A surface that mixes acidic side chains with exposed hydrophobic ones poses a chemical problem: covering its nonpolar patches can also strip water from nearby charges. The site on acyl carrier protein, targeted here by a 72-residue helical minibinder, was of this kind. All structures and binding outcomes below were predicted by computation, and none was measured experimentally.

Target sequence: MTTTADTILTEITGMLVEIVGDEFLLSEEVTMRTTFNEDLALESIEFVALAELLHHRYGSDVDLMGFLAEKDMDAILAMSVGELVTHIGRVTHTSLARAASASAPAAPAIPAAPSPSPTPAG

Starting binder: KKKKRRRRRRYRFRILMRAFIEMIREIRKKDGEDFDELFDELFDELFDRYEEEFGEDEEFKEFRRRYRRRRK

Backbone model:
Amino acid sequence: MTTTADTILTEITGMLVEIVGDEFLLSEEVTMRTTFNEDLALESIEFVALAELLHHRYGSDVDLMGFLAEKDMDAILAMSVGELVTHIGRVTHTSLARAASASAPAAPAIPAAPSPSPTPAG
Amino acid sequence: KKKKRRRRRRYRFRILMRAFIEMIREIRKKDGEDFDELFDELFDELFDRYEEEFGEDEEFKEFRRRYRRRRK
């Protein structure tokens, strides 16, 4: 099953809401740049709960324990939601790395009008 | 108040995440672990360490209760 970065990000956001169930976290906008510690102030145990939900949602291939075991403490303290989304995309065989790159540049050289399909209205 | 709560949560994350990573590294030495049992062990250890380090906390008790409901 192929899953995009936006889909994974949305699902993680919903999982975070389920885990914390708190107006504190519910008022946060979660993006690829949002960090678990600095921005969300997530507890370690809440992070582990997220790992469990992801395991049930995406299967055992997610292996968040292995993903975390590879990081040193500085990387974990600075970890972003986007890093997790990218990891999940890779293990679920999605195009997340490509999608993330395409989204990040946002091809801003293409304003909203490069494709005027409806020529008459102008 | 929100800032104090966030600062406290960030501090607790740093302390407990170090212990959690050490536990992960030890557990990963075992092959063929059942992930549900793995998560149960991790949660139990983190709950115990949280209480040892920081005492009882209503937010933490509420989380524990929610976690157990999801497991059922």
């Amino acid at each position: 099953m192929t899953t995009t970065a936006d889909t994974i990000l949305t699902e993680i956001t919903g999982m975070l809401v389920e885990i914390v169930g708190d107006e504190f976290l519910l008022s946060e906008e979660v993006t690829m740049r949002t960090t678990f510690n600095e921005d969300l102030a997530l507890e370690s145990i809440e992070f582990v709960a997220l790992a469990e939900l992801l395991h049930h949602r995406y299967g055992s291939d997610v292996d968040l324990m292995g993903f975390l075991a590879e990081k040193d403490m500085d990387a974990i303290l600075a970890m972003s939601v986007g890093e997790l989304v990218t990891h999940i995309g890779r293990v679920t065989h999605t195009s997340l790395a490509r999608a993330a790159s395409a989204s990040a540049p946002a091809a801003p050289a293409i304003p909203a009008a490069p494709s005027p399909s409806p020529t008459p209205a102008g | 108040k929100k800032k104090k709560r966030r600062r406290r949560r960030r501090y607790r994350f740093r302390i407990l995440m170090r212990a959690f990573i050490e536990m992960i590294r030890e557990i990963r030495k075992k092959d063929g672990e059942d992930f549900d049992e793995l998560f149960d062990e991790l949660f139990d250890e983190l709950f115990d360490r949280y209480e040892e380090e920081f005492g009882e906390d209503e937010e933490f008790k509420e989380f524990r209760r929610r976690y157990r409901r999801r497991r059922k």

Each candidate was made from, and compared with, the best binder so far, termed the parent. Changed residues always belonged to the binder, and their contact partners to the target.

## Candidate 1

Arg10→Ser/Arg25→Leu/Phe39→Arg replaced arginines hydrogen-bonded to the target backbone at Glu38 and Lys71, and a ring lying against Val48, Ala51, Glu52, His55 and Met65. The combination was predicted to be severely damaging. No reliable pose emerged, though placing charge on a partly nonpolar patch may have contributed.

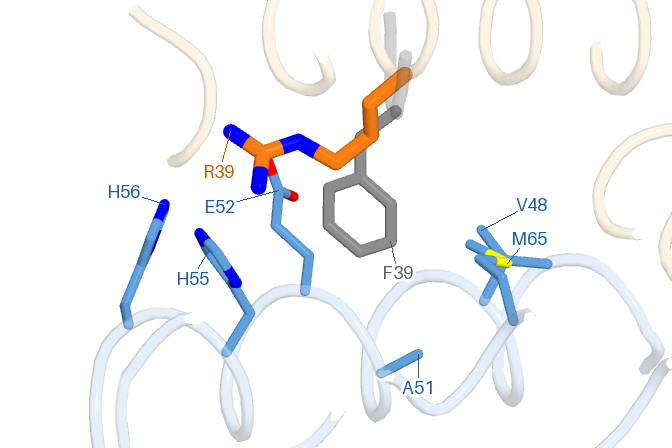
Phe39→Arg (old side chain gray, new orange) is overlaid on the parent's pose near target Val48, Glu52 and Met65 (blue). These views use one predicted model apiece and draw its polar contacts as dashes; the text follows the consensus of the predictions, so the two can differ.

## Candidate 2

Arg25→Lys/Phe47→Leu altered the arginine bonded to the backbone of target Lys71 and a ring touching Ile45. This candidate was predicted to bind more tightly and became the parent. Leu47 still met Ile45, suggesting that an aliphatic group sufficed, while Lys25 only grazed Ala69. Elsewhere, binder Asp36 gained a hydrogen bond to His55.

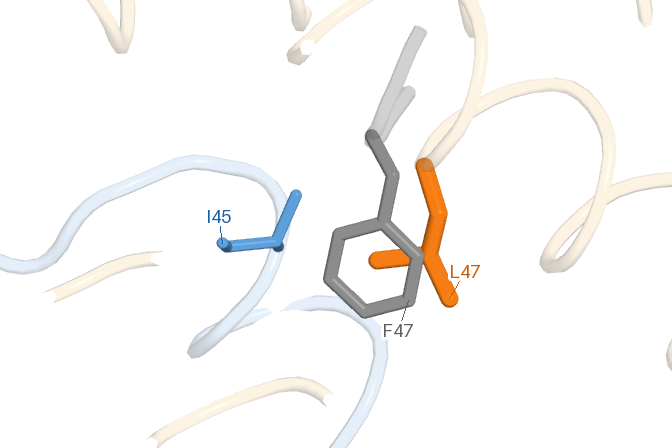
Phe47→Leu is shown beside target Ile45.

## Candidate 3

Before Phe13→Met/Phe20→His/Arg71→Lys, Phe13 contacted target Asn37, Glu43, Ser44, Ile76 and Leu77, Phe20 covered Val48 and Met65, and Arg71 paired with Glu52. The modelled interaction became far weaker. The binder could not be placed reliably, so lost hydrophobic packing was only a possible cause.

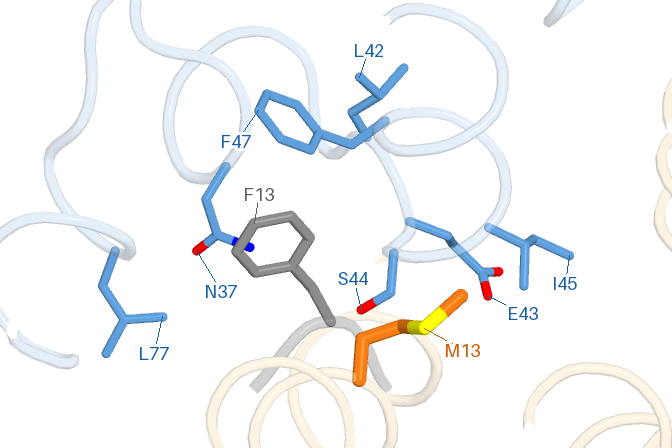
Phe13→Met is superimposed on the parent's pose near target Glu43, Ser44 and Leu77.

## Candidate 4

Arg12→Val/Phe60→His/Arg70→Glu changed residues resting on target Glu43, resting on Ile45 and brushing Glu18, respectively. The set was predicted to be harmful. Val12 lost steady contact, His60 exchanged Ile45 for a hydrogen bond to Glu43, and Glu70 approached Glu18, probably adding repulsion.

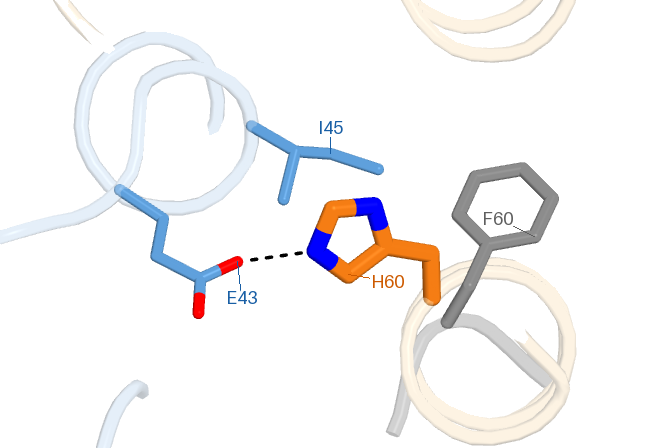
Phe60→His appears with target Glu43 and Ile45.

## Candidate 5

In Arg12→Glu/Ile24→Leu, the original residues touched target Glu43 (Arg12) and Met65 and Leu68 (Ile24). Weaker binding was predicted. The pose shifted, leaving Glu12 without a steady partner and Leu24 against Leu64 and Met65. Reversing the charge near Glu43 may have prompted the movement.

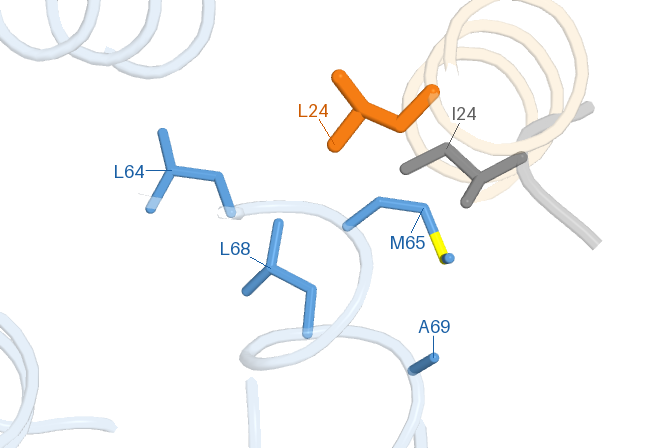
Ile24→Leu is drawn with target Leu64, Met65 and Leu68.

## Candidate 6

Lys2→Trp/Met17→Phe/Phe35→Leu replaced an unengaged lysine, a methionine against target Ser44, Phe47 and Ile76, and a ring on Met65. The changes were predicted to stabilize the complex and were carried forward. Trp2 reached Phe24, Phe17 covered Met73 and Ile76, and Leu35 met His55, while binder Phe20 gained Ser44, Phe47 and Leu68. Added nonpolar packing plausibly helped, although no change was tested alone.

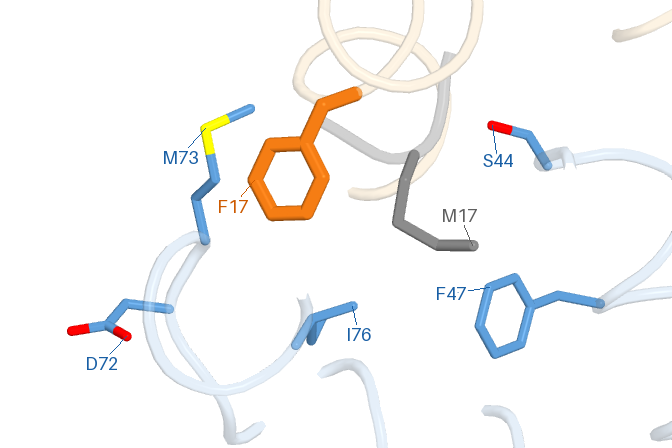
Met17→Phe is shown among target Ser44, Phe47, Met73 and Ile76.

## Candidate 7

Phe13→Arg/Glu22→Ser/Tyr67→Gln involved a ring contacting target Glu43, Ser44, Phe47, Ile76 and Leu77, an unengaged glutamate, and a tyrosine on Ile45 and Ala49. The candidate was predicted to bind much more weakly. Arg13 formed a salt bridge with Glu43, and Gln67 merely skimmed Ile19 and Ala49. The ion pair apparently could not repay the lost packing.

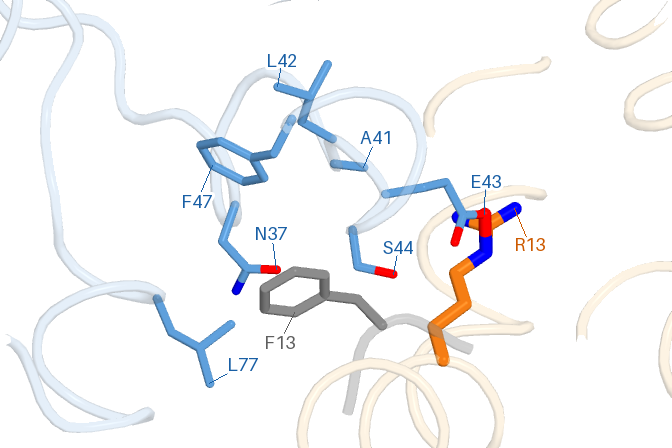
Phe13→Arg appears near target Glu43, Phe47 and Leu77.

## Candidate 8

Phe39→Asn/Arg66→His removed a ring from target Ala51, Glu52 and His55, and an arginine bonded to the backbone of Glu18 and Ile19. The pair was predicted to destabilize the complex greatly. Without a dependable pose, contacts could not explain the result.

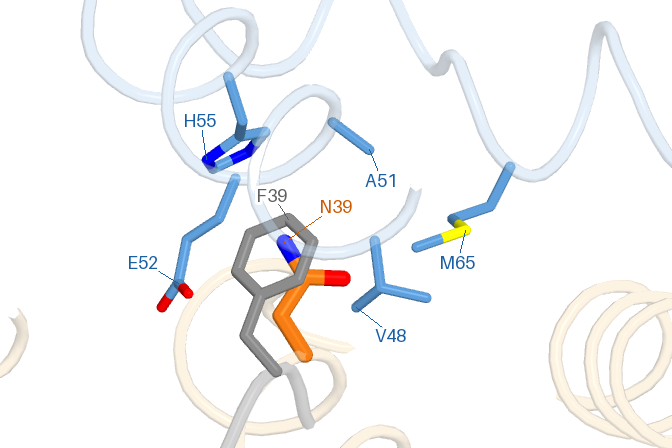
Phe39→Asn is drawn with target Ala51, Glu52 and His55.

## Candidate 9

Tyr11→Arg/Ile24→Leu/Arg66→His altered an unengaged tyrosine, an isoleucine on target Met65, and the same backbone-binding arginine. The predicted effect was very harmful. Arg11 found no steady partner and Leu24 contacted Met65, Leu68 and Ala69, but His66 scarcely reached Glu18 and Ile19. Histidine was probably too short to keep the hydrogen bonds.

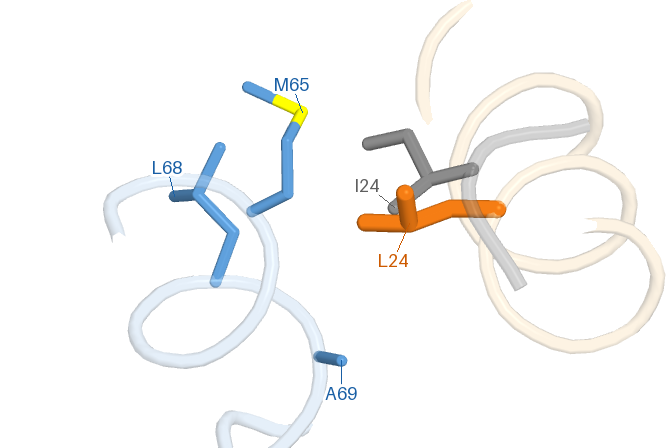
Ile24→Leu is shown beside target Met65, Leu68 and Ala69.

## Candidate 10

Arg6→Thr/Arg12→Tyr/Arg14→Phe changed the first helix. Arg6 had touched target Phe24 and Ala41, paired with Glu28 and bonded to the Asp39 backbone, while Arg12 paired with Glu43 and Arg14 touched Met73. Far weaker binding was predicted. No trustworthy pose was found, perhaps because attraction to the acidic surface was reduced.

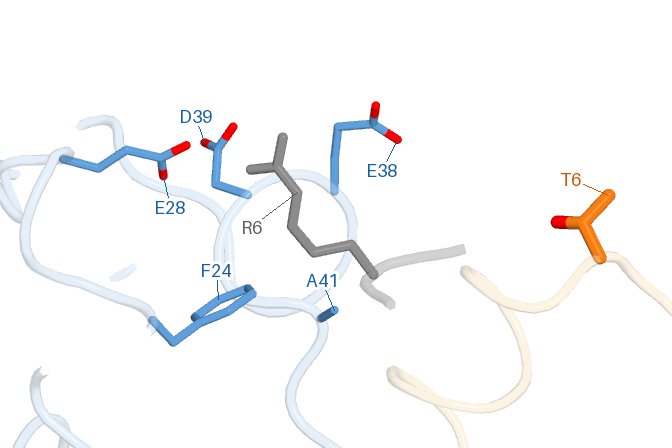
Arg6→Thr is overlaid on the parent's pose near target Phe24, Glu28 and Asp39.

## Candidate 11

Before Arg10→Tyr/Leu46→Ile, Arg10 lay against target Asn37, Glu38 and Ala41, bonding to the Glu38 backbone, and Leu46 touched Ser44 and Ile45. The modelled interaction weakened. Ile46 kept its partners and added Val48, whereas Tyr10 moved to Leu77, making the lost arginine contacts the likelier cause.

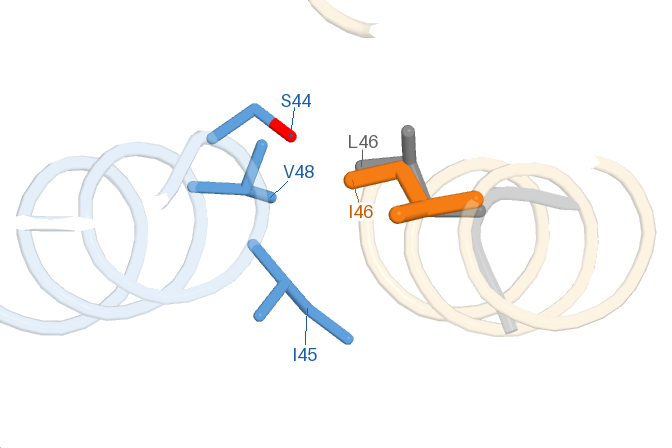
Leu46→Ile appears with target Ser44, Ile45 and Val48.

## Candidate 12

Lys25→Arg/Phe43→His changed a lysine grazing target Ala69 and a ring spanning Ile45, Val48, Ala49 and Glu52. The pair was predicted to be damaging. Arg25 remained peripheral, His43 retained only Val48 and Ala49, and binder Tyr67 lost its packing. The smaller, more polar ring probably covered this patch less well.

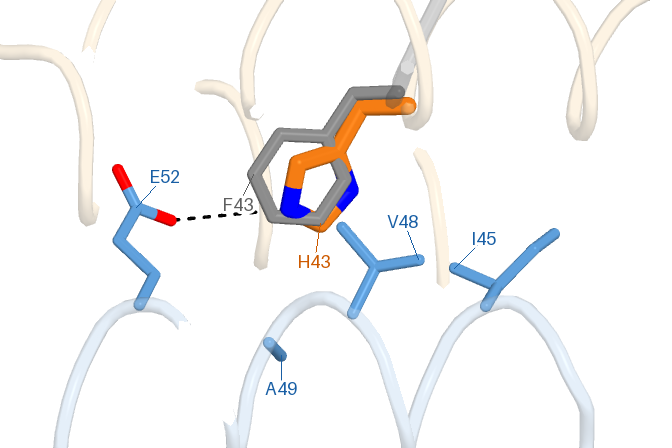
Phe43→His is shown against target Ile45, Val48, Ala49 and Glu52.

## Candidate 13

Phe17→Tyr/Phe43→Leu altered the ring on target Met73 and Ile76 and, again, the ring spanning Ile45 to Glu52. This candidate was predicted to bind more weakly. Tyr17 kept its packing and added a hydrogen bond to the Met73 backbone, but Leu43 held only Val48, a loss that may have outweighed the gain.

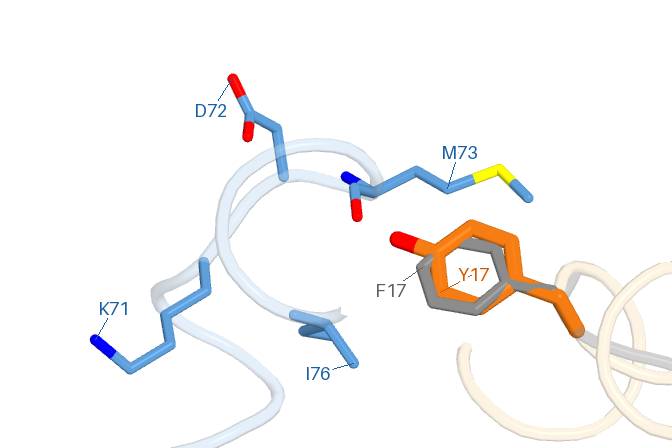
Phe17→Tyr is drawn beside target Met73 and Ile76.

## Candidate 14

Trp2→Tyr/Phe17→Trp/Tyr50→Leu replaced side chains lying on target Phe24, on Met73 and Ile76, and marginally against Glu43. The changes were predicted to be highly destabilizing. Crowding by Trp17 was conceivable, but the pose was too uncertain to establish a cause.

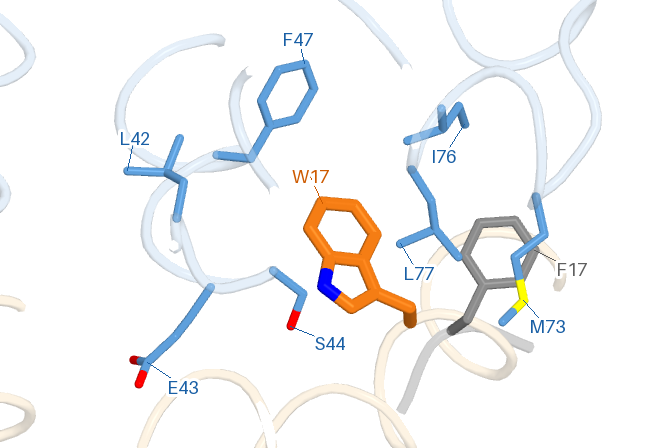
Phe17→Trp appears among target Phe47, Met73, Ile76 and Leu77.

## Candidate 15

Phe39→Asn/Tyr67→Gln substituted amides for the ring on target Ala51, Glu52 and His55 and the ring on Ile45 and Ala49. The modelled interaction grew much weaker. Asn39 made only glancing contacts, and Gln67 bonded to the Ile19 backbone. These polar groups seemingly could not replace broad aromatic surfaces.

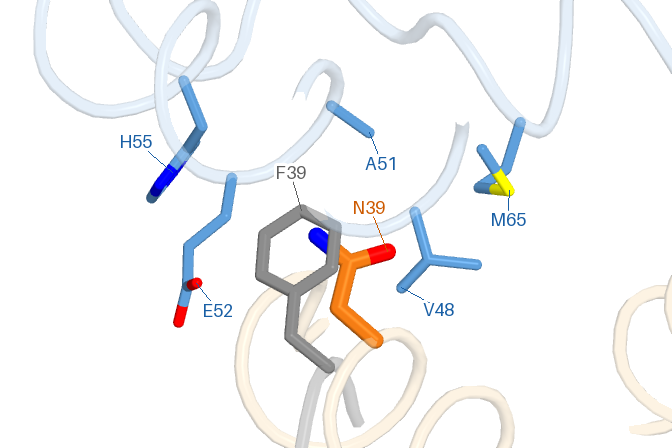
Phe39→Asn is shown near target Val48, Ala51, Glu52 and His55.

## Candidate 16

Before Arg28→Met/Phe43→Arg/Arg69→Ile, Arg28 and Arg69 formed salt bridges with target Asp63 and Glu52, and Phe43 covered Ile45, Val48, Ala49 and Glu52. The set was predicted to be strongly damaging. Met28 retained only Gly66, and Ile69 disengaged. Arg43 touched Ile45 and Val48 and paired with Glu52, apparently too little to offset losing the ring and both original bridges.

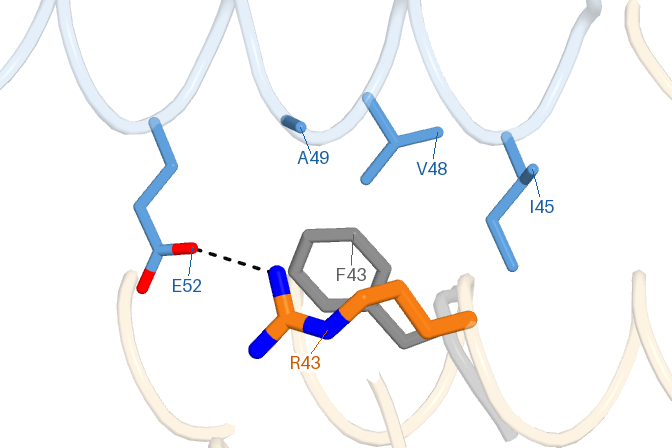
Phe43→Arg is drawn with target Ile45, Val48, Ala49 and Glu52.

## Final design and site preferences

Candidate 6 was the best overall and was predicted to bind far more tightly than the starting binder. It carried Lys2→Trp/Met17→Phe/Arg25→Lys/Phe35→Leu/Phe47→Leu.

Final binder: KWKKRRRRRRYRFRILFRAFIEMIKEIRKKDGEDLDELFDELFDELLDRYEEEFGEDEEFKEFRRRYRRRRK

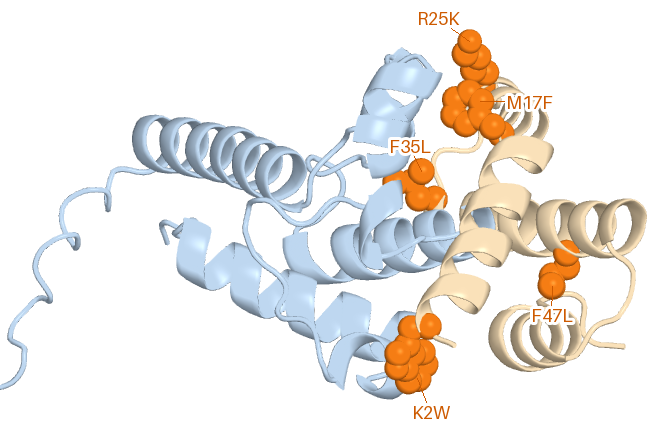
The final complex is shown with the target pale blue, the binder pale orange and side chains differing from the start as orange spheres.

Because changes always came in groups, preferences at single positions remained inferences. The predictions favored an aromatic core in the binder: Phe13, Phe17 and Phe20 over the target surface formed by Phe47, Val48, Leu68, Met73, Ile76 and Leu77, and Phe39, Phe43 and Tyr67 along the target helix from Ile45 to His55. Binder Trp2 extended the interface to target Phe24, and leucine appeared sufficient at binder positions 35 and 47.

Around this core, the predictions favored binder arginines that paired with target carboxylates (positions 6, 9, 12, 28 and 69) or reached the target backbone (notably 10 and 66). They disfavored combinations that shortened or neutralized those arginines, placed glutamate near target Glu18 or Glu43, or exchanged core rings for smaller, polar or charged side chains, even when a new salt bridge formed.